A nanobody against a plasmid stabilization protein

The target, a plasmid stabilization protein from Verrucomicrobiaceae: MTVHVLRSAHEDILKAARFYEKQEKGLGERVIAFLETEVMKLGETAGIHPVHRGFYRAVVQGAFPYYLIYYTVDSKGVHVRAILDHRRNPSKIRRRLRDV

The starting nanobody: QVQLQESGGGLVQAGGSLRLSCAASGSISGVNSMTWYRQAPGKQREWVATMIGRLIKSYASSVEGRFTLSRDNAKNTVYLQMNSLKPEDTAVYYCNLEDDDGDYWGQGTQVTVSS

Co-folded model of the target and the binder:
């Protein structure tokens, strides 16, 4: 399945990367590479994850296990809508999902 | 201290193809995004496509399926392959790089699609 990443999810990846880059030089680039791999795996695993608030939600495991990938599936493939830190305030997550 | 240079623009007939290049020089953070914008005469600048890392690419709906981003890390260059060109694609195309240190722009390359 083709994986499409919405511009809003691009911004989420950059936000995550900038956060880690401030903690240690080079760590942001590692976060980008990690999240890229997890996003592209959805091309094979799409649709197996639980649905939350109208989106499939994948819980990321591995080196940076702090992220939730929210996505939808249609005839054109997988659409990654948001990539959010699950340690964030739940109300902020709910607000973000209303906008995608 | 990043400088961007676009190339590959020109005149092409509708249905044709062009490949734009954006070559970056200088010191670039590994946390960056490379974006193509375009601006037609008398119109506001329009987002075209954005690339992060090696794999994550996003496209404006008006170009999705026709335009493809790629990169060559050894040359620090991002490419925009433009297929099935339409007169509406006529514009100056600008390359943008945003990293932790700044927001950098090229000078632009003209793309003209005749009907």
């Amino acid at each position: 399945m083709t994986v499409h990443v919405l511009r809003s999810a691009h911004e989420d990846i950059l936000k995550a990367a900038r956060f880690y880059e401030k903690q240690e030089k080079g760590l942001g680039e590692r976060v980008i590479a990690f999240l890229e791999t997890e996003v592209m795996k959805l091309g094979e695993t799409a649709g197996i994850h639980p649905v939350h608030r109208g989106f499939y939600r994948a819980v990321v495991q591995g080196a940076f296990p702090y992220y939730l990938i929210y996505y939808t599936v249609d005839s054109k493939g997988v659409h990654v809508r948001a990539i959010l830190d699950h340690r964030r305030n739940p109300s902020k997550i709910r607000r973000r999902l209303r906008d995608v | 201290q990043v400088q961007l240079q676009e190339s590959g623009g020109g005149l092409v007939q509708a249905g044709g193809s062009l490949r734009l290049s954006c070559a970056a020089s200088g010191s670039i953070s590994g946390v960056n995004s490379m974006t193509w914008y375009r601006q037609a005469p008398g119109k506001q600048r329009e987002w075209v496509a954005t690339m992060i890392g090696r794999l994550i690419k996003s496209y404006a709906s008006s170009v999705e399926g026709r335009f493809t981003l790629s990169r060559d890390n050894a040359k620090n260059t991002v490419y925009l392959q433009m297929n099935s060109l339409k007169p509406e694609d006529t514009a100056v195309y600008y390359c943008n790089l945003e990293d932790d240190d700044g927001d950098y722009w090229g000078q632009g390359t003209q793309v003209t699609v005749s009907s």

The site is mostly helical. One target helix presents Arg7, His10, Ile13, Leu14, Ala17, Arg18 and Glu21, another presents Glu29, Ile32, Glu36 and Met40, and a strand adds Val5. The nanobody's CDR1 lies against Leu14, Ala17 and Ile32, its CDR2 reaches from Val5 and His10 to Glu36, and its CDR3 meets Arg18. Every change is made in the nanobody, which is numbered sequentially rather than by an antibody scheme. All structures and outcomes here are computed, and no binding has been measured.

The variant I56K+E98Q is expected to hurt greatly, and yields no reliable model of the complex. In the starting design, Ile56 of CDR2 rests against target Val5, His10, Ile13, Glu36 and Val39, while Glu98 of CDR3 forms a salt bridge with target Arg18. Lysine brings charge into a largely nonpolar patch and glutamine gives up an ion pair, so either could be responsible.

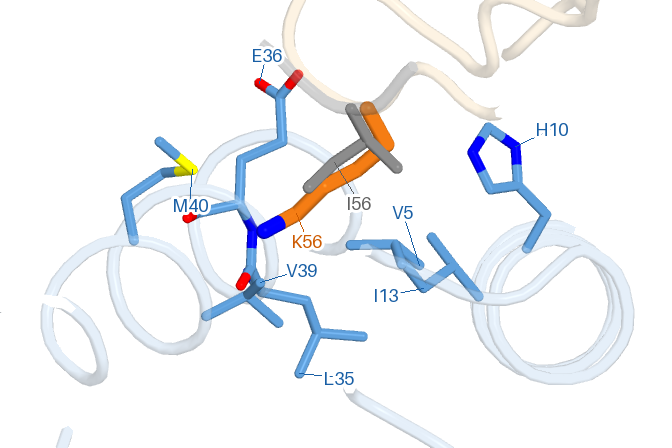
I56K, laid onto the earlier pose, near target Val5, Ile13 and Val39, with old side chains gray, new ones orange and target residues blue. These views use one predicted model apiece and draw its polar contacts as dashes; only those that persist from model to model count as bonds in the text.

S33Y in CDR1 is also expected to hurt badly, leaving the pose uncertain. The small Ser33 lies directly against target Leu14, where a tyrosine ring probably finds no room.

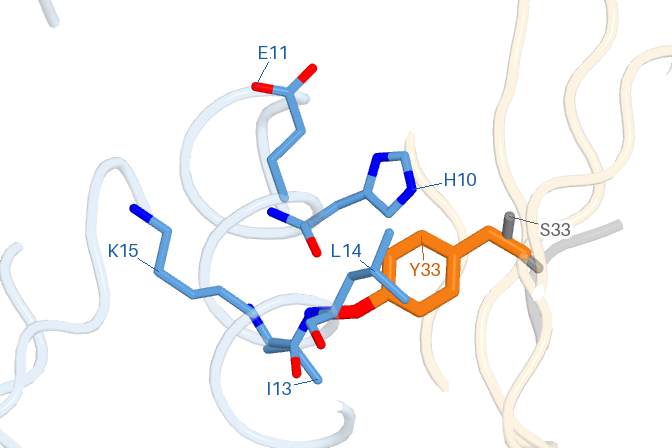
S33Y beside target His10 and Leu14.

The pair G30S+D100V is expected to help. Gly30 in CDR1 only grazes target Glu29 and Ile32, whereas serine lies against Glu29 and hydrogen-bonds to it. Asp100 in CDR3 makes scant contact with target Arg18 and Glu21, whereas valine packs against both, and may also relieve repulsion from Glu21. Nearby, the nanobody's Glu98 gains contact with target Leu14, and Asp99 gains a backbone hydrogen bond to target Arg18. The credit cannot be divided, and both changes enter the running best.

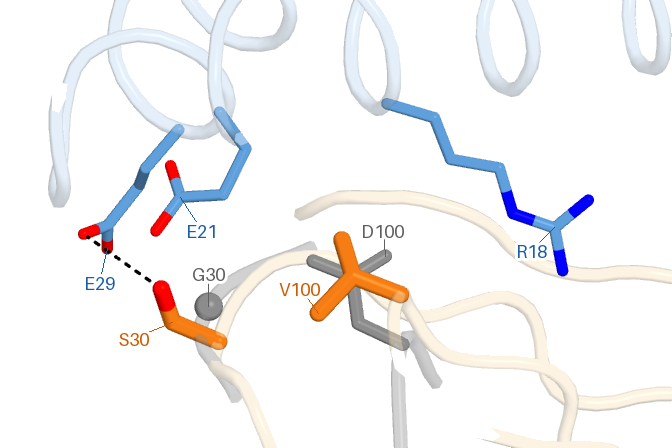
G30S and D100V with target Arg18, Glu21 and Glu29.

With S33T+G53D, the changes are expected to hurt severely, and no dependable pose emerges. Threonine adds a branch beside target Leu14. Gly53 in CDR2 just brushes target Ile32 and Glu36, so aspartate would put both bulk and negative charge near an acidic residue. Either could disrupt the fit.

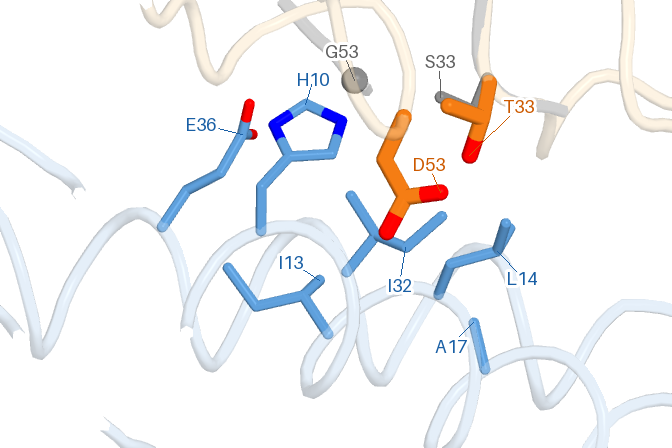
S33T and G53D, laid onto the earlier pose, with target Leu14, Ile32 and Glu36.

G53A+R54F is likewise expected to hurt greatly, again without a trustworthy pose. Arg54 holds target Glu36 through a backbone hydrogen bond, which phenylalanine could in principle keep, though it removes a positive charge from the area. Alanine adds only a methyl group, but glycine can adopt backbone angles that other residues resist. The two effects are not separated.

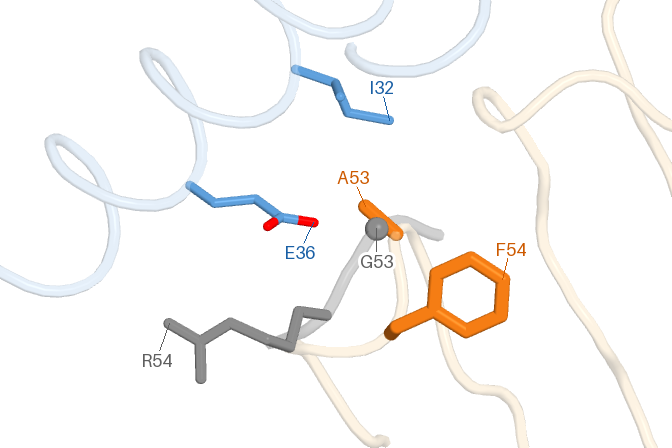
G53A and R54F near target Ile32 and Glu36.

Together, L55R+E98R are expected to help. In CDR2, Arg55 keeps the leucine's backbone hydrogen bond and packing with target Glu36, and extends to Met40. Its long, positively charged side chain plausibly suits this acidic stretch of helix. Arg98 stays against target Leu14, as the glutamate does, although it brings a like charge close to Arg18. Neither change is isolated, and the running best takes both.

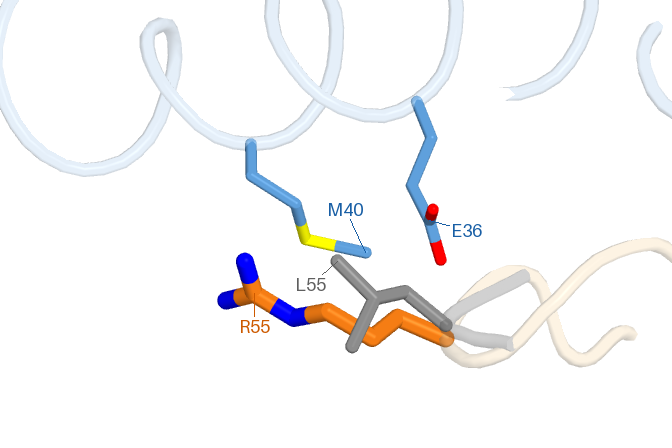
L55R with target Glu36 and Met40.

R54T+R98Y is expected to hurt by a wide margin. Thr54 preserves the backbone hydrogen bond to target Glu36, but the neighboring Arg55 loses contact with target Met40. Tyr98 keeps target Leu14 and replaces the close approach of like charges with packing and a hydrogen bond to Arg18. These contacts do little to explain so large a loss, though the variant does shed positive charge at both positions.

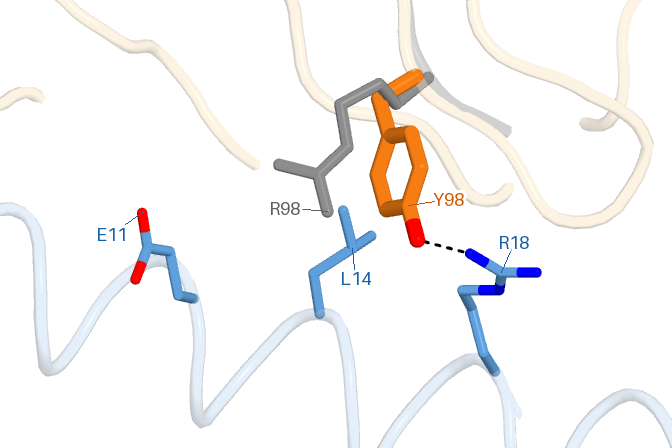
R98Y with target Glu11, Leu14 and Arg18.

The single change S58D is expected to hurt. Ser58 in CDR2 hydrogen-bonds to the backbone of target Val5, while aspartate merely lies against Val5 and His10. Elsewhere, Ile52 loses its packing with target Leu14 and Ile32, and Arg55 with target Met40. A hydroxyl can donate a hydrogen bond and a carboxylate cannot, so the loop may have lost an anchor.

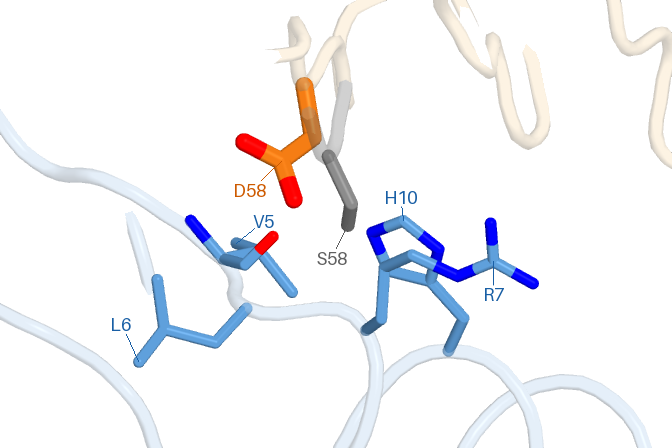
S58D with target Val5 and His10.

I56H is expected to hurt a great deal. Ile56 packs against target Val5, Ile13 and Glu36, and histidine exchanges the Ile13 contact for His10. The nanobody's Arg54 and Arg55 both lose their backbone hydrogen bonds to target Glu36. A flat, polar ring apparently cannot seat the loop as a branched aliphatic side chain does, a reading consistent with the earlier lysine variant.

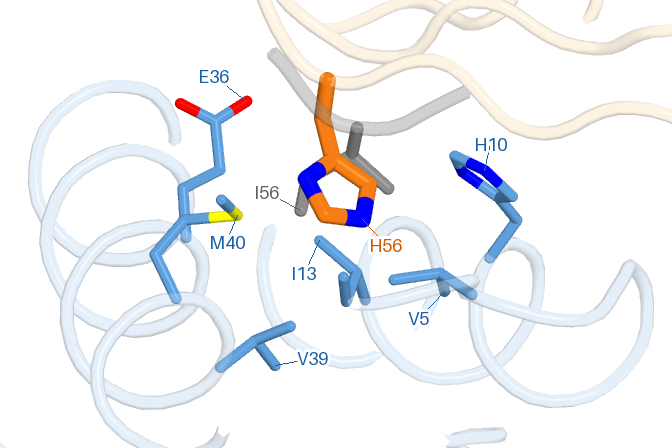
I56H among target Val5, His10, Ile13 and Glu36.

In CDR3, D101A is expected to hurt. Neither aspartate nor alanine touches the target consistently, so direct contacts offer no explanation. Loop shape or longer-range attraction to target Lys22 might be involved.

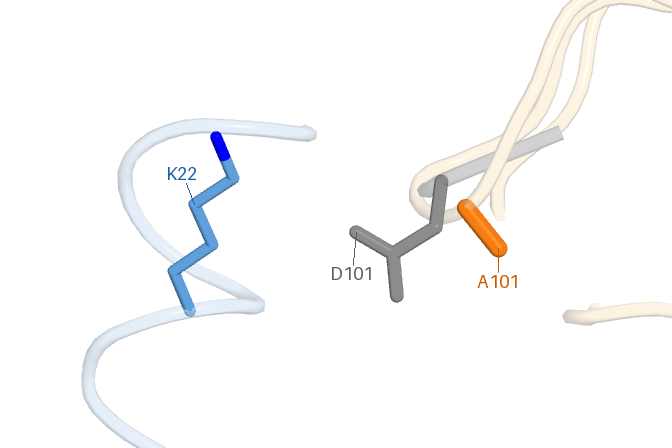
D101A near target Lys22.

Made alone, R98Y is expected to hurt heavily. Tyrosine keeps the arginine's contact with target Leu14 and adds packing with Arg18, which the nanobody's Val31 now touches too. This change is therefore sufficient for a large loss, and the earlier pairing says little about R54T. Added contact does not guarantee a better design. Arginine's charge may matter more, since target Glu11 lies nearby.

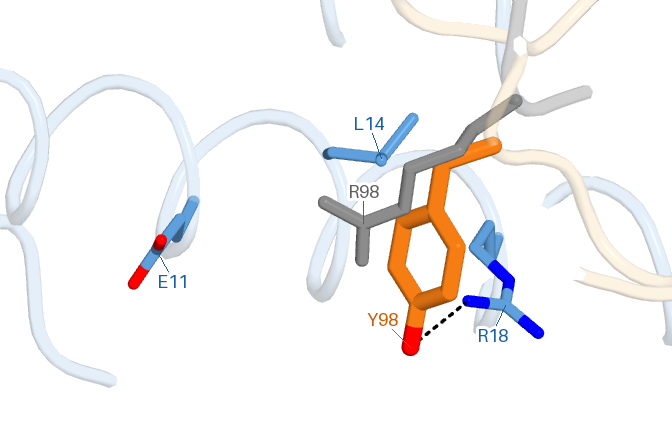
R98Y on its own, with target Glu11, Leu14 and Arg18.

The combination G53L+S58T is expected to hurt greatly and gives no credible pose. Leucine puts a large side chain where glycine skims target Ile32 and Glu36. Threonine retains a hydroxyl, but its methyl group could disturb the hydrogen bond to target Val5. Suspicion leans toward position 53, given the earlier variants there, but is unconfirmed.

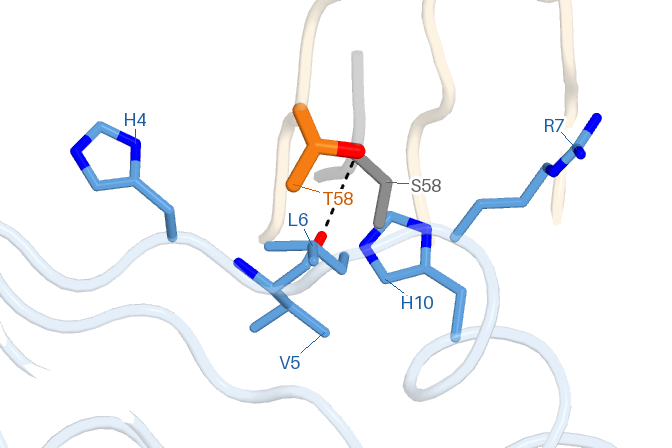
S58T with target Val5 and His10.

R55I+V100D is expected to hurt. Ile55 keeps the arginine's contacts with target Glu36 and Met40, without its charge. Restoring Asp100 gives up valine's packing against target Glu21 and Lys22 for a faint touch of Arg18. Some contacts appear elsewhere, but Ser30 loses its hydrogen bond to target Glu29, Ile56 leaves target Ile13, and Arg98 leaves target Leu14. The packing lost at position 100 is a plausible cause, although position 55 may share the blame.

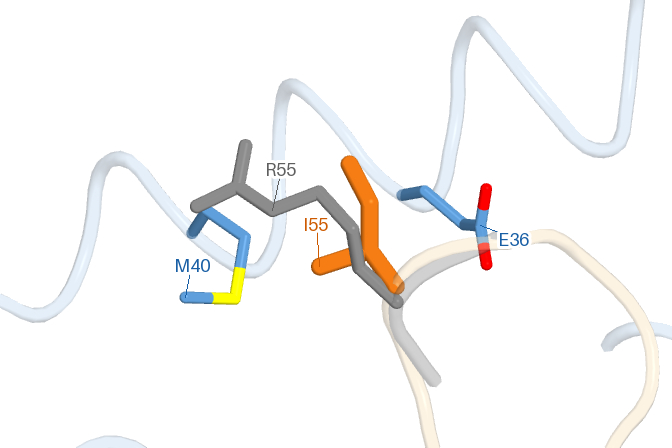
R55I with target Glu36 and Met40.

S33G is expected to hurt considerably. In the running best, Ser33 only lightly touches target His10 and Leu14, and glycine retains just the slight contact with Leu14. So small a difference hardly explains the result. Taken with the tyrosine variant, it suggests that this position needs a small side chain, perhaps to fill a narrow space or steady the backbone.

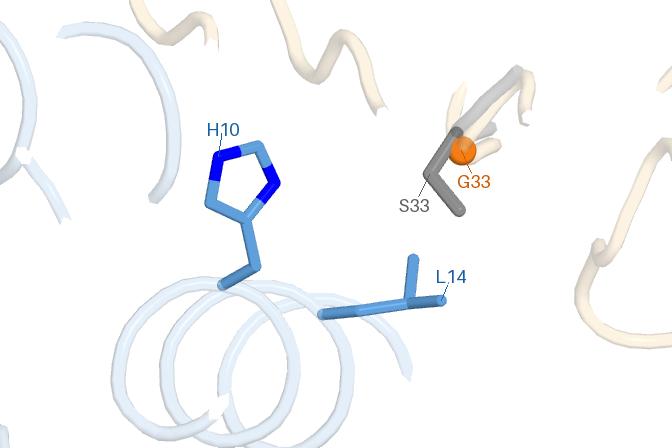
S33G beside target His10 and Leu14.

By itself, G53H is expected to hurt greatly. Histidine packs against target Glu29 and Ile32, making more contact than glycine, but Arg54 and Arg55 lose their backbone hydrogen bonds to target Glu36, and Arg55 leaves target Met40. The side chain seems to displace the loop from the helix, which would also fit the aspartate, alanine and leucine variants.

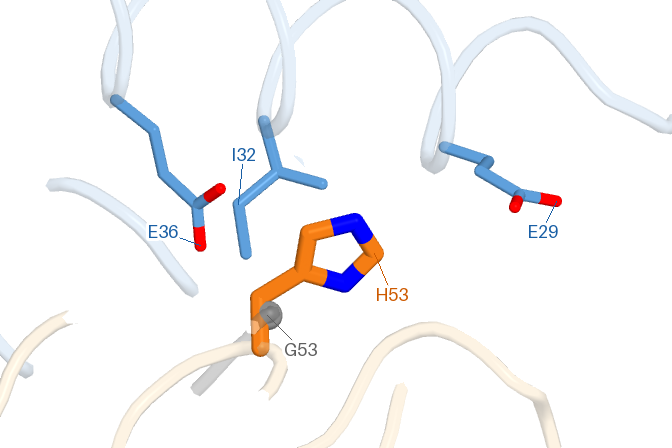
G53H with target Glu29, Ile32 and Glu36.

For T50H+I52R, both in CDR2, the changes are expected to hurt severely, and the pose becomes unreliable. Thr50 rests on target His10, while Ile52 sits among target His10, Ile13, Leu14 and Ile32. Burying arginine in that nonpolar cluster is probably costly, though the larger histidine could also crowd His10.

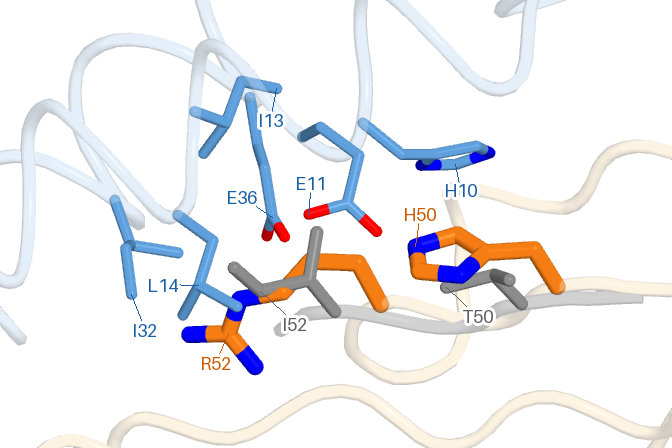
T50H and I52R with target His10, Ile13, Leu14 and Ile32.

T50N is expected to help. Asparagine keeps threonine's packing against target His10 and adds a hydrogen bond, its amide apparently well placed for the imidazole ring. Ser33 also gains a hydrogen bond to target His10, and Asp101 forms a salt bridge with target Lys22, hinting at why the alanine there fares poorly. This variant becomes the running best.

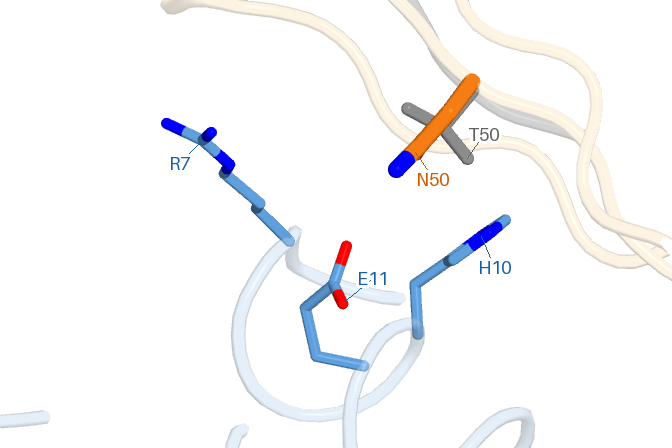
T50N with target Arg7, His10 and Glu11.

The best design overall carries G30S+T50N+L55R+E98R+D100V and is expected to improve greatly on the start. Its interface is predicted with confidence, and includes salt bridges from Arg55 to target Glu36 and from Arg98 to target Glu11.

The final sequence: QVQLQESGGGLVQAGGSLRLSCAASGSISSVNSMTWYRQAPGKQREWVANMIGRRIKSYASSVEGRFTLSRDNAKNTVYLQMNSLKPEDTAVYYCNLRDVDGDYWGQGTQVTVSS

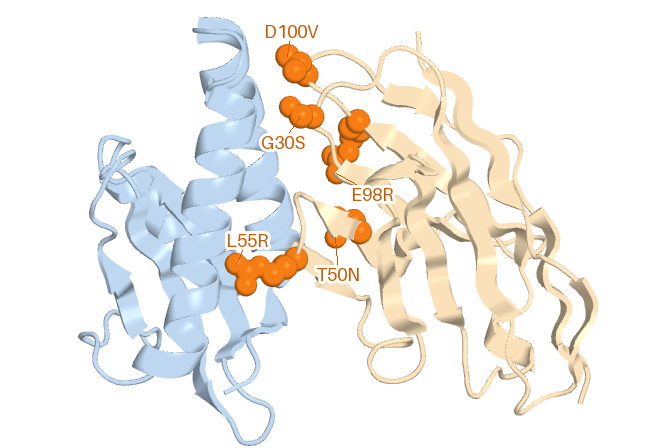
The final complex, with the target pale blue, the nanobody pale orange and the side chains that differ from the start as orange spheres.

For this target, the predictions favor a nonpolar core with closely fitted polar contacts around it. Ile52 and Ile56 supply branched aliphatic side chains to target Val5, Ile13, Leu14 and Ile32, while Val31 covers target Ala17 and Ile32. Glycine is favored at 53, apparently letting the backbone of residues 54 and 55 reach target Glu36. Compact hydrogen-bonding residues suit the neighboring sites: Ser33 and Asn50 for target His10, and Ser58 for the backbone of target Val5.

At the edges, the predictions favor Arg55 and Arg98 facing target Glu36 and Glu11, Asp101 facing target Lys22, Ser30 at target Glu29, and Val100 against target Glu21 and Lys22, although the gains at 30, 55, 98 and 100 come only in pairs. They disfavor charged or polar replacements for the core isoleucines, a side chain at 53, either a ring or glycine at 33, aspartate at 58, tyrosine at 98 and alanine at 101. Extra contact is not expected to pay when it pulls CDR2 away from target Glu36.